Q: One proline on the target, a transglycosylase from Clostridium, sits amid a cluster of phenylalanines and leucines from a 63-residue minibinder.

The target sequence is MATIKYKVIKCDECNHEFKLKPKIMKVKTINNQINSESVDRHYFLCPKCKHRYVVMYQDQKIKDNLKSMELIRQKASELKVNDIRYERLALEHNKLKQQNLNQSRAYKRVYGS

The starting binder is QEEEDFAAFVRMSAKYGRDLADIVRDQFKEEGGKSPALKGVIDLLLEFAKRSPEEILKELEEE

Folding the sequences together gives this model.
Amino acid sequence: MATIKYKVIKCDECNHEFKLKPKIMKVKTINNQINSESVDRHYFLCPKCKHRYVVMYQDQKIKDNLKSMELIRQKASELKVNDIRYERLALEHNKLKQQNLNQSRAYKRVYGS
Amino acid sequence: QEEEDFAAFVRMSAKYGRDLADIVRDQFKEEGGKSPALKGVIDLLLEFAKRSPEEILKELEEE
Repeated sequence: MATIKYKVIKCDECNHEFKLKPKIMKVKTINNQINSESVDRHYFLCPKCKHRYVVMYQDQKIKDNLKSMELIRQKASELKVNDIRYERLALEHNKLKQQNLNQSRAYKRVYGS
Repeated sequence: QEEEDFAAFVRMSAKYGRDLADIVRDQFKEEGGKSPALKGVIDLLLEFAKRSPEEILKELEEE
């Protein structure tokens, strides 16, 4: 029997304590007028004061990059110690990570935290 | 609708939890790192990265 130990967190705004369970996580799709792409806001609300906490924004490019990052991890796991390809895979993975970080931050500036 | 949102988040977290946690952590640090509530999300994503997708989905369905 696997037990996930959910943390009790305190709302930054009203100090209400509640468990952060995945089931309270919400997704809202926003139509991005700038580039005509759908943007998903992943967030949760304090159950008492309804203050919004935005975890991350995702669009299709971010989702595609996450898939590529997982494939890169899988390729790297198949390499022997000291394989010269490891450096290239690490650089590619970091490039995708930085793209996603930059894009998510841009959405936070436009659509809010 | 709430069930679809919940299932989508679980599947994404189960598959990509470490990479998501890294991105959220780096974003959090660059913004000054002052929200205990967001820190809790990072910790939850790290917990999901330790488990298989099947374990996560099974436990969440029981609630």

How do they meet?

A: All structures and outcomes here are computed predictions, and none is a laboratory measurement. That proline is target Pro22. The binder's first helix runs past it toward target Leu66 and Leu101, its second covers target Phe44 and Val55, and its third reaches target Ile4. Each variant is compared with the parent, the best design so far.

Q: What does Q27M + E59I do?

A: Computed binding stays about level, so the parent is kept. In the first helix, Met27 trades a hydrogen bond to target Ser104 for contact with target Met56. In the third, Ile59 still touches target Ile4 but loses the hydrogen bond to its backbone.

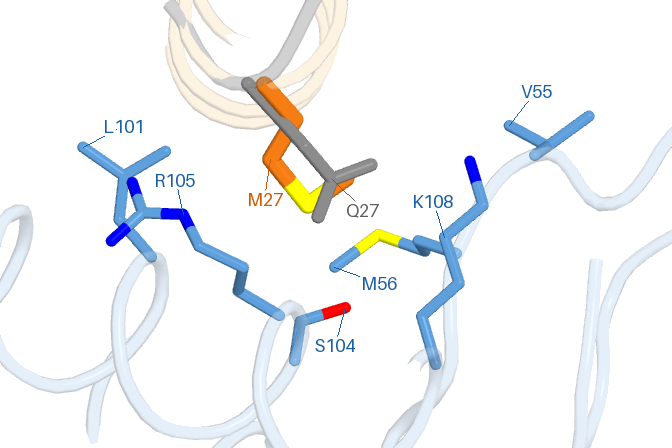
Binder Q27M near target Met56, Leu101 and Ser104, with the old side chain gray, the new one orange and target residues blue. Throughout, dashed lines are the polar contacts of just the one model drawn; the text follows the consensus of the predictions, so the two can differ.

Q: And F6Y + V24A?

A: The model sees little difference, and neither substitution is kept. Binder Tyr6 lies against target Pro22 and Lys23 as phenylalanine does. Binder position 24 only grazes target Val55 and Met56 with either side chain.

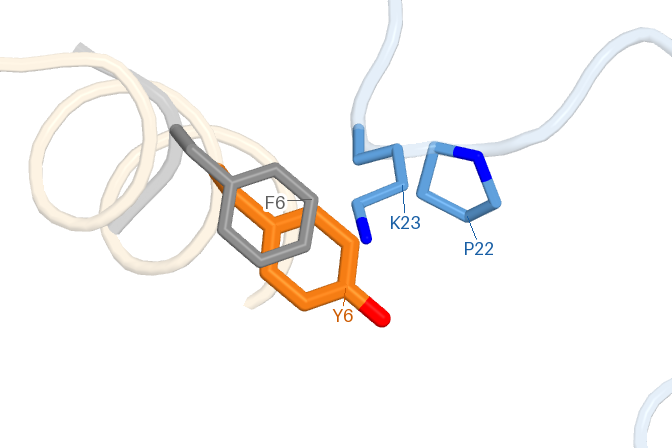
Binder F6Y beside target Pro22 and Lys23.

Q: What about M12Y + D43E?

A: It is a comparable predicted binder, so the parent stays. Binder Tyr12 leaves target His42, hydrogen-bonds to target Gln58 and reaches target Leu66. In the second helix, Glu43 loses aspartate's salt bridge to target Lys7, so gain and loss may cancel.

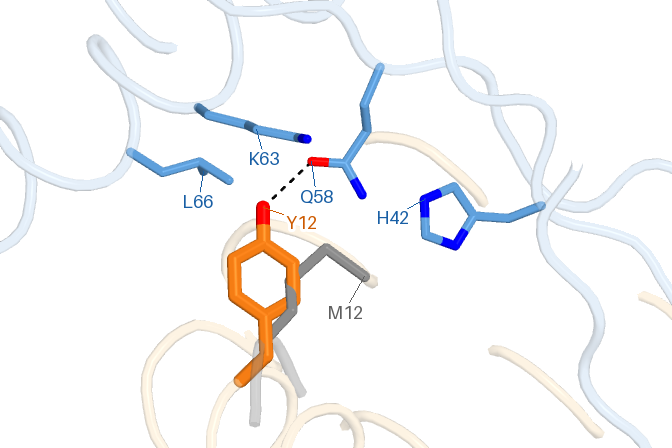
Binder M12Y among target His42, Gln58 and Leu66.

Q: How does D19Q + E63N fare?

A: By the model, it is about as likely to bind as the parent, which stays. The neutral amides give up salt bridges from binder Asp19 to target Arg73 and from binder Glu63 to target Lys21. A new bridge between binder Asp26 and target Arg105 may partly compensate.

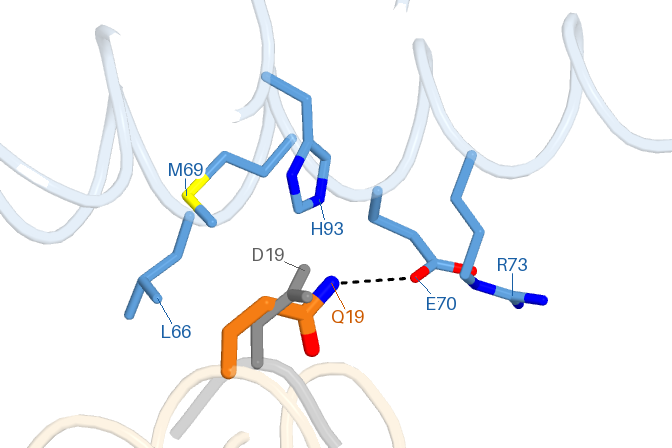
Binder D19Q near target Leu66, Met69 and Arg73.

Q: What happens with Q27F + E31A?

A: Computed binding hardly moves, and the parent remains. Binder Phe27 exchanges the hydrogen bond to target Ser104 for packing against target Val55, Met56 and Lys108. Binder Ala31 loses glutamate's salt bridge to that lysine.

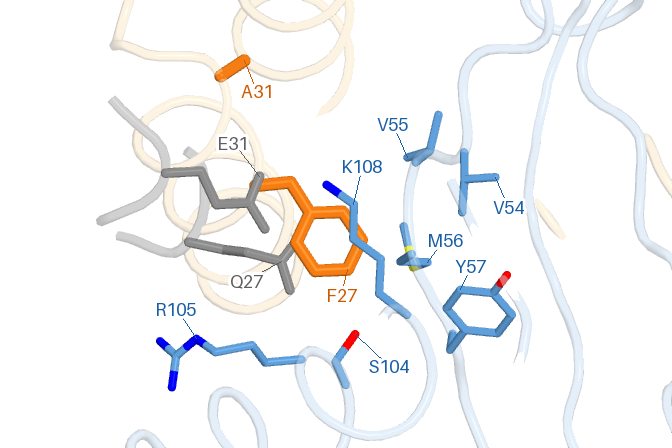
Binder Q27F + E31A near target Val55, Met56 and Lys108.

Q: And K15R + P36S?

A: Computed binding goes up, and this variant becomes the parent. Binder Lys15 scarcely reaches target Glu70, whereas arginine forms a salt bridge with it. At the start of the second helix, Pro36 only brushes target Asp12, while Ser36 hydrogen-bonds to the backbone of target Lys10. Either new polar contact could account for the gain.

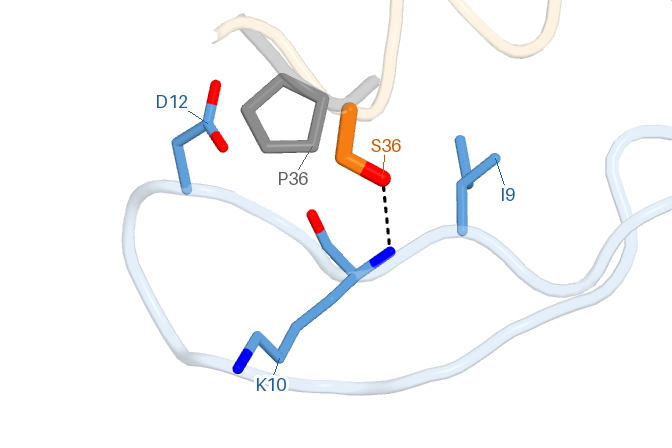
Binder P36S beside target Ile9, Lys10 and Asp12.

Q: What does F6W + E31N do?

A: It is a better predicted binder, and both substitutions carry forward. Binder Trp6 keeps target Lys23 but loses Pro22, and binder Asn31 drops the salt bridge to target Lys108. These losses do not explain the improvement, though nearby binder Asp5 gains a hydrogen bond to the backbone of target Val27.

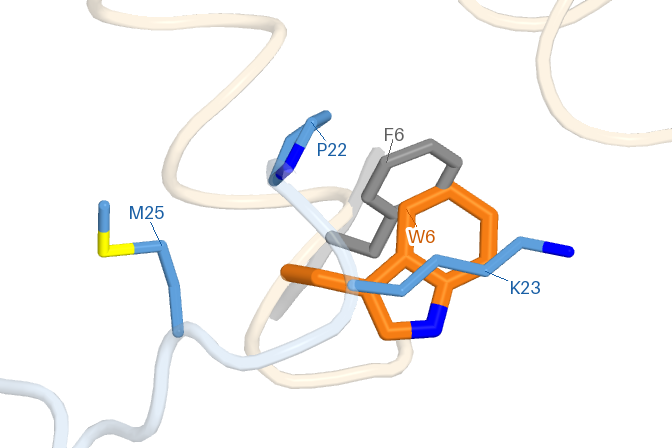
Binder F6W beside target Pro22, Lys23 and Met25.

Q: How about I23L + Q27I?

A: Computed binding goes down sharply, so the parent stays. Binder Leu23 keeps target Leu101 and adds Asn100. Binder Gln27 hydrogen-bonds to target Lys108 in this parent, which isoleucine's side chain cannot do, and the bridge from binder Arg15 to target Glu70 also disappears. Those losses may matter, but the earlier parent tolerates nonpolar residues at 27, so the cause is uncertain.

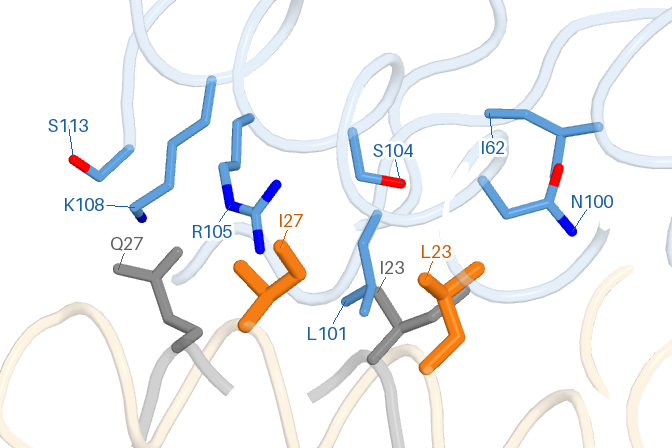
Binder I23L + Q27I near target Asn100, Leu101, Ser104 and Lys108.

Q: And F9H + R51N?

A: This variant is less likely to bind, by the model, and is dropped. Binder Phe9 rests against target Pro22, Met25 and Met56. The more polar histidine keeps only Met25 of these, while hydrogen-bonding to target His42. In a binder loop, Arg51 touches target Ile4 and hydrogen-bonds to the backbone of target Ala2, and the shorter asparagine does neither.

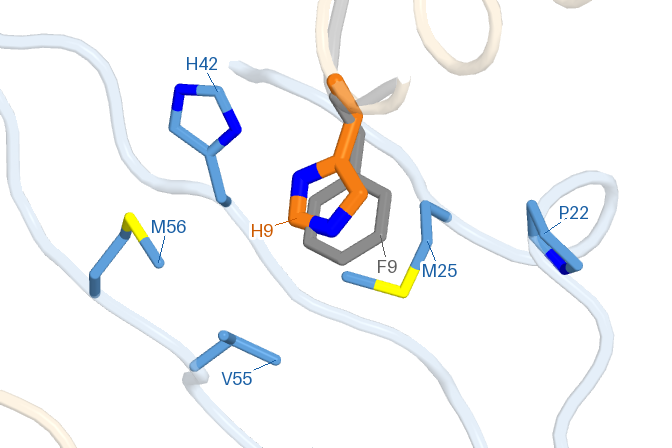
Binder F9H among target Pro22, Met25, His42 and Met56.

Q: What of F9M + D43S?

A: It is a poorer predicted binder, so the parent remains. Binder Met9 touches target Met25 and His42 but, like histidine, misses Pro22 and Met56, suggesting that a phenyl ring fits this nonpolar patch better. Binder Ser43 also loses the salt bridge to target Lys7, so either substitution could be responsible.

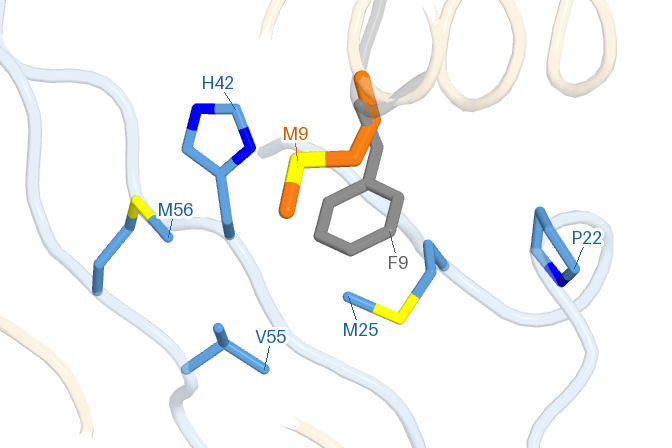
Binder F9M among target Pro22, Met25, His42 and Met56.

Q: What comes of D26E + R51S?

A: Computed binding goes down, and neither is kept. Binder Glu26 preserves aspartate's contact with target Leu101 and its salt bridge to target Arg105. Binder Ser51 loses hold of target Ala2 and Ile4, which makes it the likelier cause.

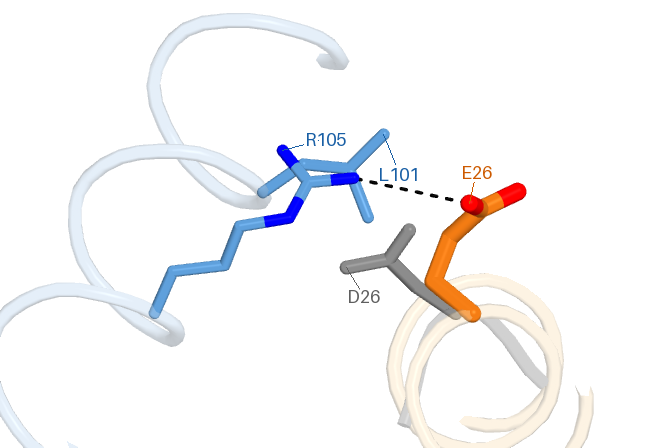
Binder D26E beside target Leu101 and Arg105.

Q: And Y16D + R51M?

A: The model rates it less likely to bind, and the parent stays. Binder Tyr16 spans target Leu66, Lys67 and Glu70. Aspartate reaches only Leu66 and brings negative charge near Glu70, whose bridge to binder Arg15 is lost. Binder Met51 retains target Ile4 but not the hydrogen bond to target Ala2.

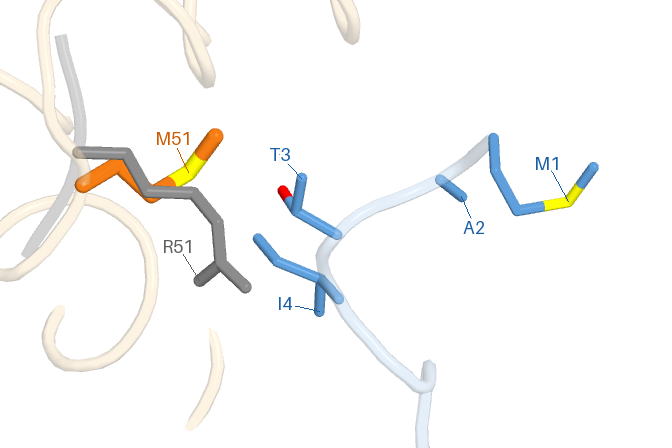
Binder R51M near target Ala2, Thr3 and Ile4.

Q: How does Y16S + L20K do?

A: It is a much poorer predicted binder and is discarded. The small Ser16 has no lasting contact with the target. Binder Lys20 still touches target Met56 and adds Leu66, but replacing leucine with a charged residue against that nonpolar surface is probably costly.

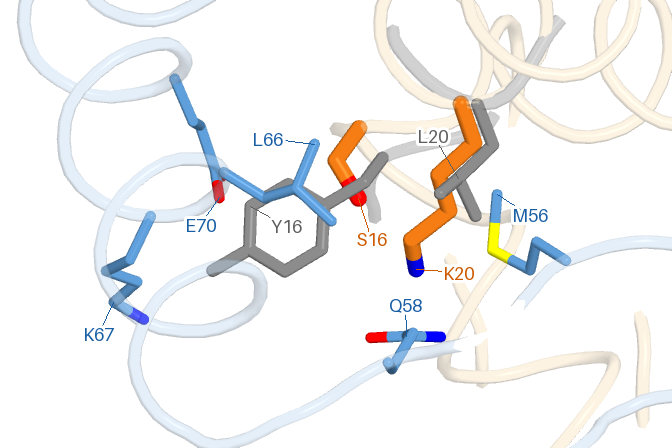
Binder Y16S + L20K near target Met56, Leu66, Lys67 and Glu70.

Q: What about Y16L + S36E?

A: Computed binding goes down steeply, leaving the parent in place. Binder Leu16 keeps target Leu66 and Glu70 but misses Lys67. Binder Glu36 retains its backbone's hydrogen bond to target Asp12 but loses serine's bond to the backbone of target Lys10. Losing the broad ring, the serine hydroxyl or both may explain the drop.

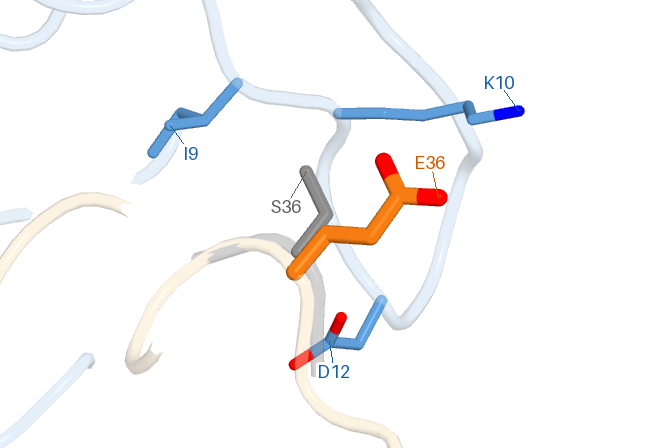
Binder S36E beside target Ile9, Lys10 and Asp12.

Q: And I23V + L60A?

A: By the model it is more likely to bind, and it becomes the parent. Binder Val23 still meets target Leu101. Binder Ala60 gives up leucine's packing against target Tyr6 and Pro22 but keeps its backbone's hydrogen bond to target Lys23. Binder Trp6 now reaches Pro22, and binder Glu61 forms a salt bridge with Lys23, so the smaller side chains may let other residues settle closer.

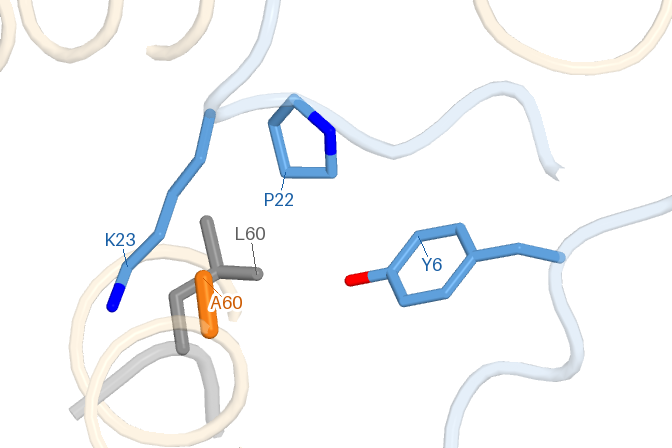
Binder L60A near target Tyr6, Pro22 and Lys23.

Q: What does R51Y + E61N do?

A: Computed binding is essentially unchanged, so the parent stays. Binder Tyr51 lies against target Ala2 and Ile4 and hydrogen-bonds to the backbone of target Thr3, plausibly standing in for arginine. Binder Asn61 loses the salt bridge to target Lys23.

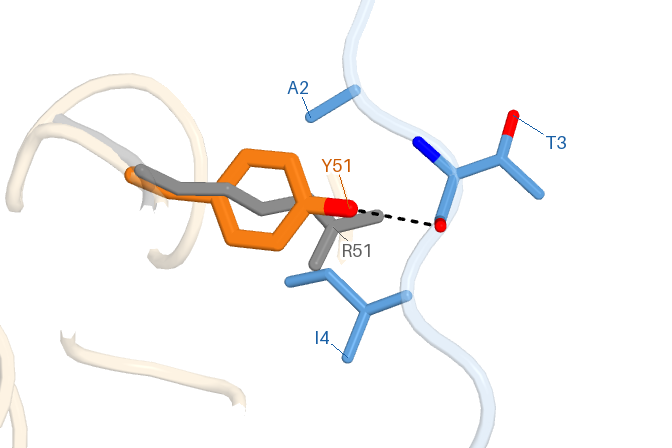
Binder R51Y beside target Ala2, Thr3 and Ile4.

Q: Which design is best overall?

A: The one carrying F6W + K15R + I23V + E31N + P36S + L60A. It is a far better predicted binder than the start, and its interface is modelled with confidence.

Its sequence is QEEEDWAAFVRMSARYGRDLADVVRDQFKENGGKSSALKGVIDLLLEFAKRSPEEILKEAEEE

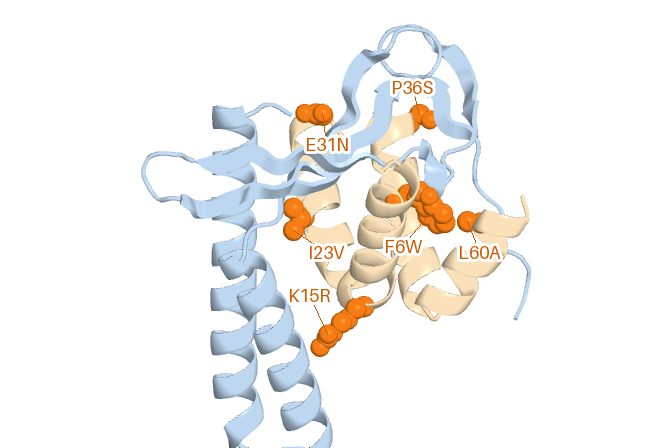
The final complex, with the target pale blue, the binder pale orange and side chains that differ from the start as orange spheres.

Q: What does this target want from a binder?

A: Substitutions come in pairs here, so each position's role is an inference. The predictions favor aromatic and nonpolar residues along the binder's first helix: Trp6 on target Pro22 and Lys23, Phe9 on target Met25 and Met56, Tyr16 across target Leu66 and Lys67, Leu20 on target Met56, and a compact Val23 on target Leu101. Binder Val41, Leu44 and Phe48 add nonpolar packing, though no variant tests them.

Around that core, they favor binder Arg15 pairing with target Glu70, Ser36 bonding to the backbone of target Lys10, and a long hydrogen-bond donor at binder position 51, arginine or tyrosine, reaching the target's N-terminal backbone. Alanine suffices at binder position 60, and the salt bridges from binder positions 19, 31 and 63 appear dispensable in the variants that remove them.

The predictions weigh against replacing the rings at binder positions 9 and 16, putting charge at 20 or 36, losing the hydrogen bond at 51, or combining Leu23 with Ile27.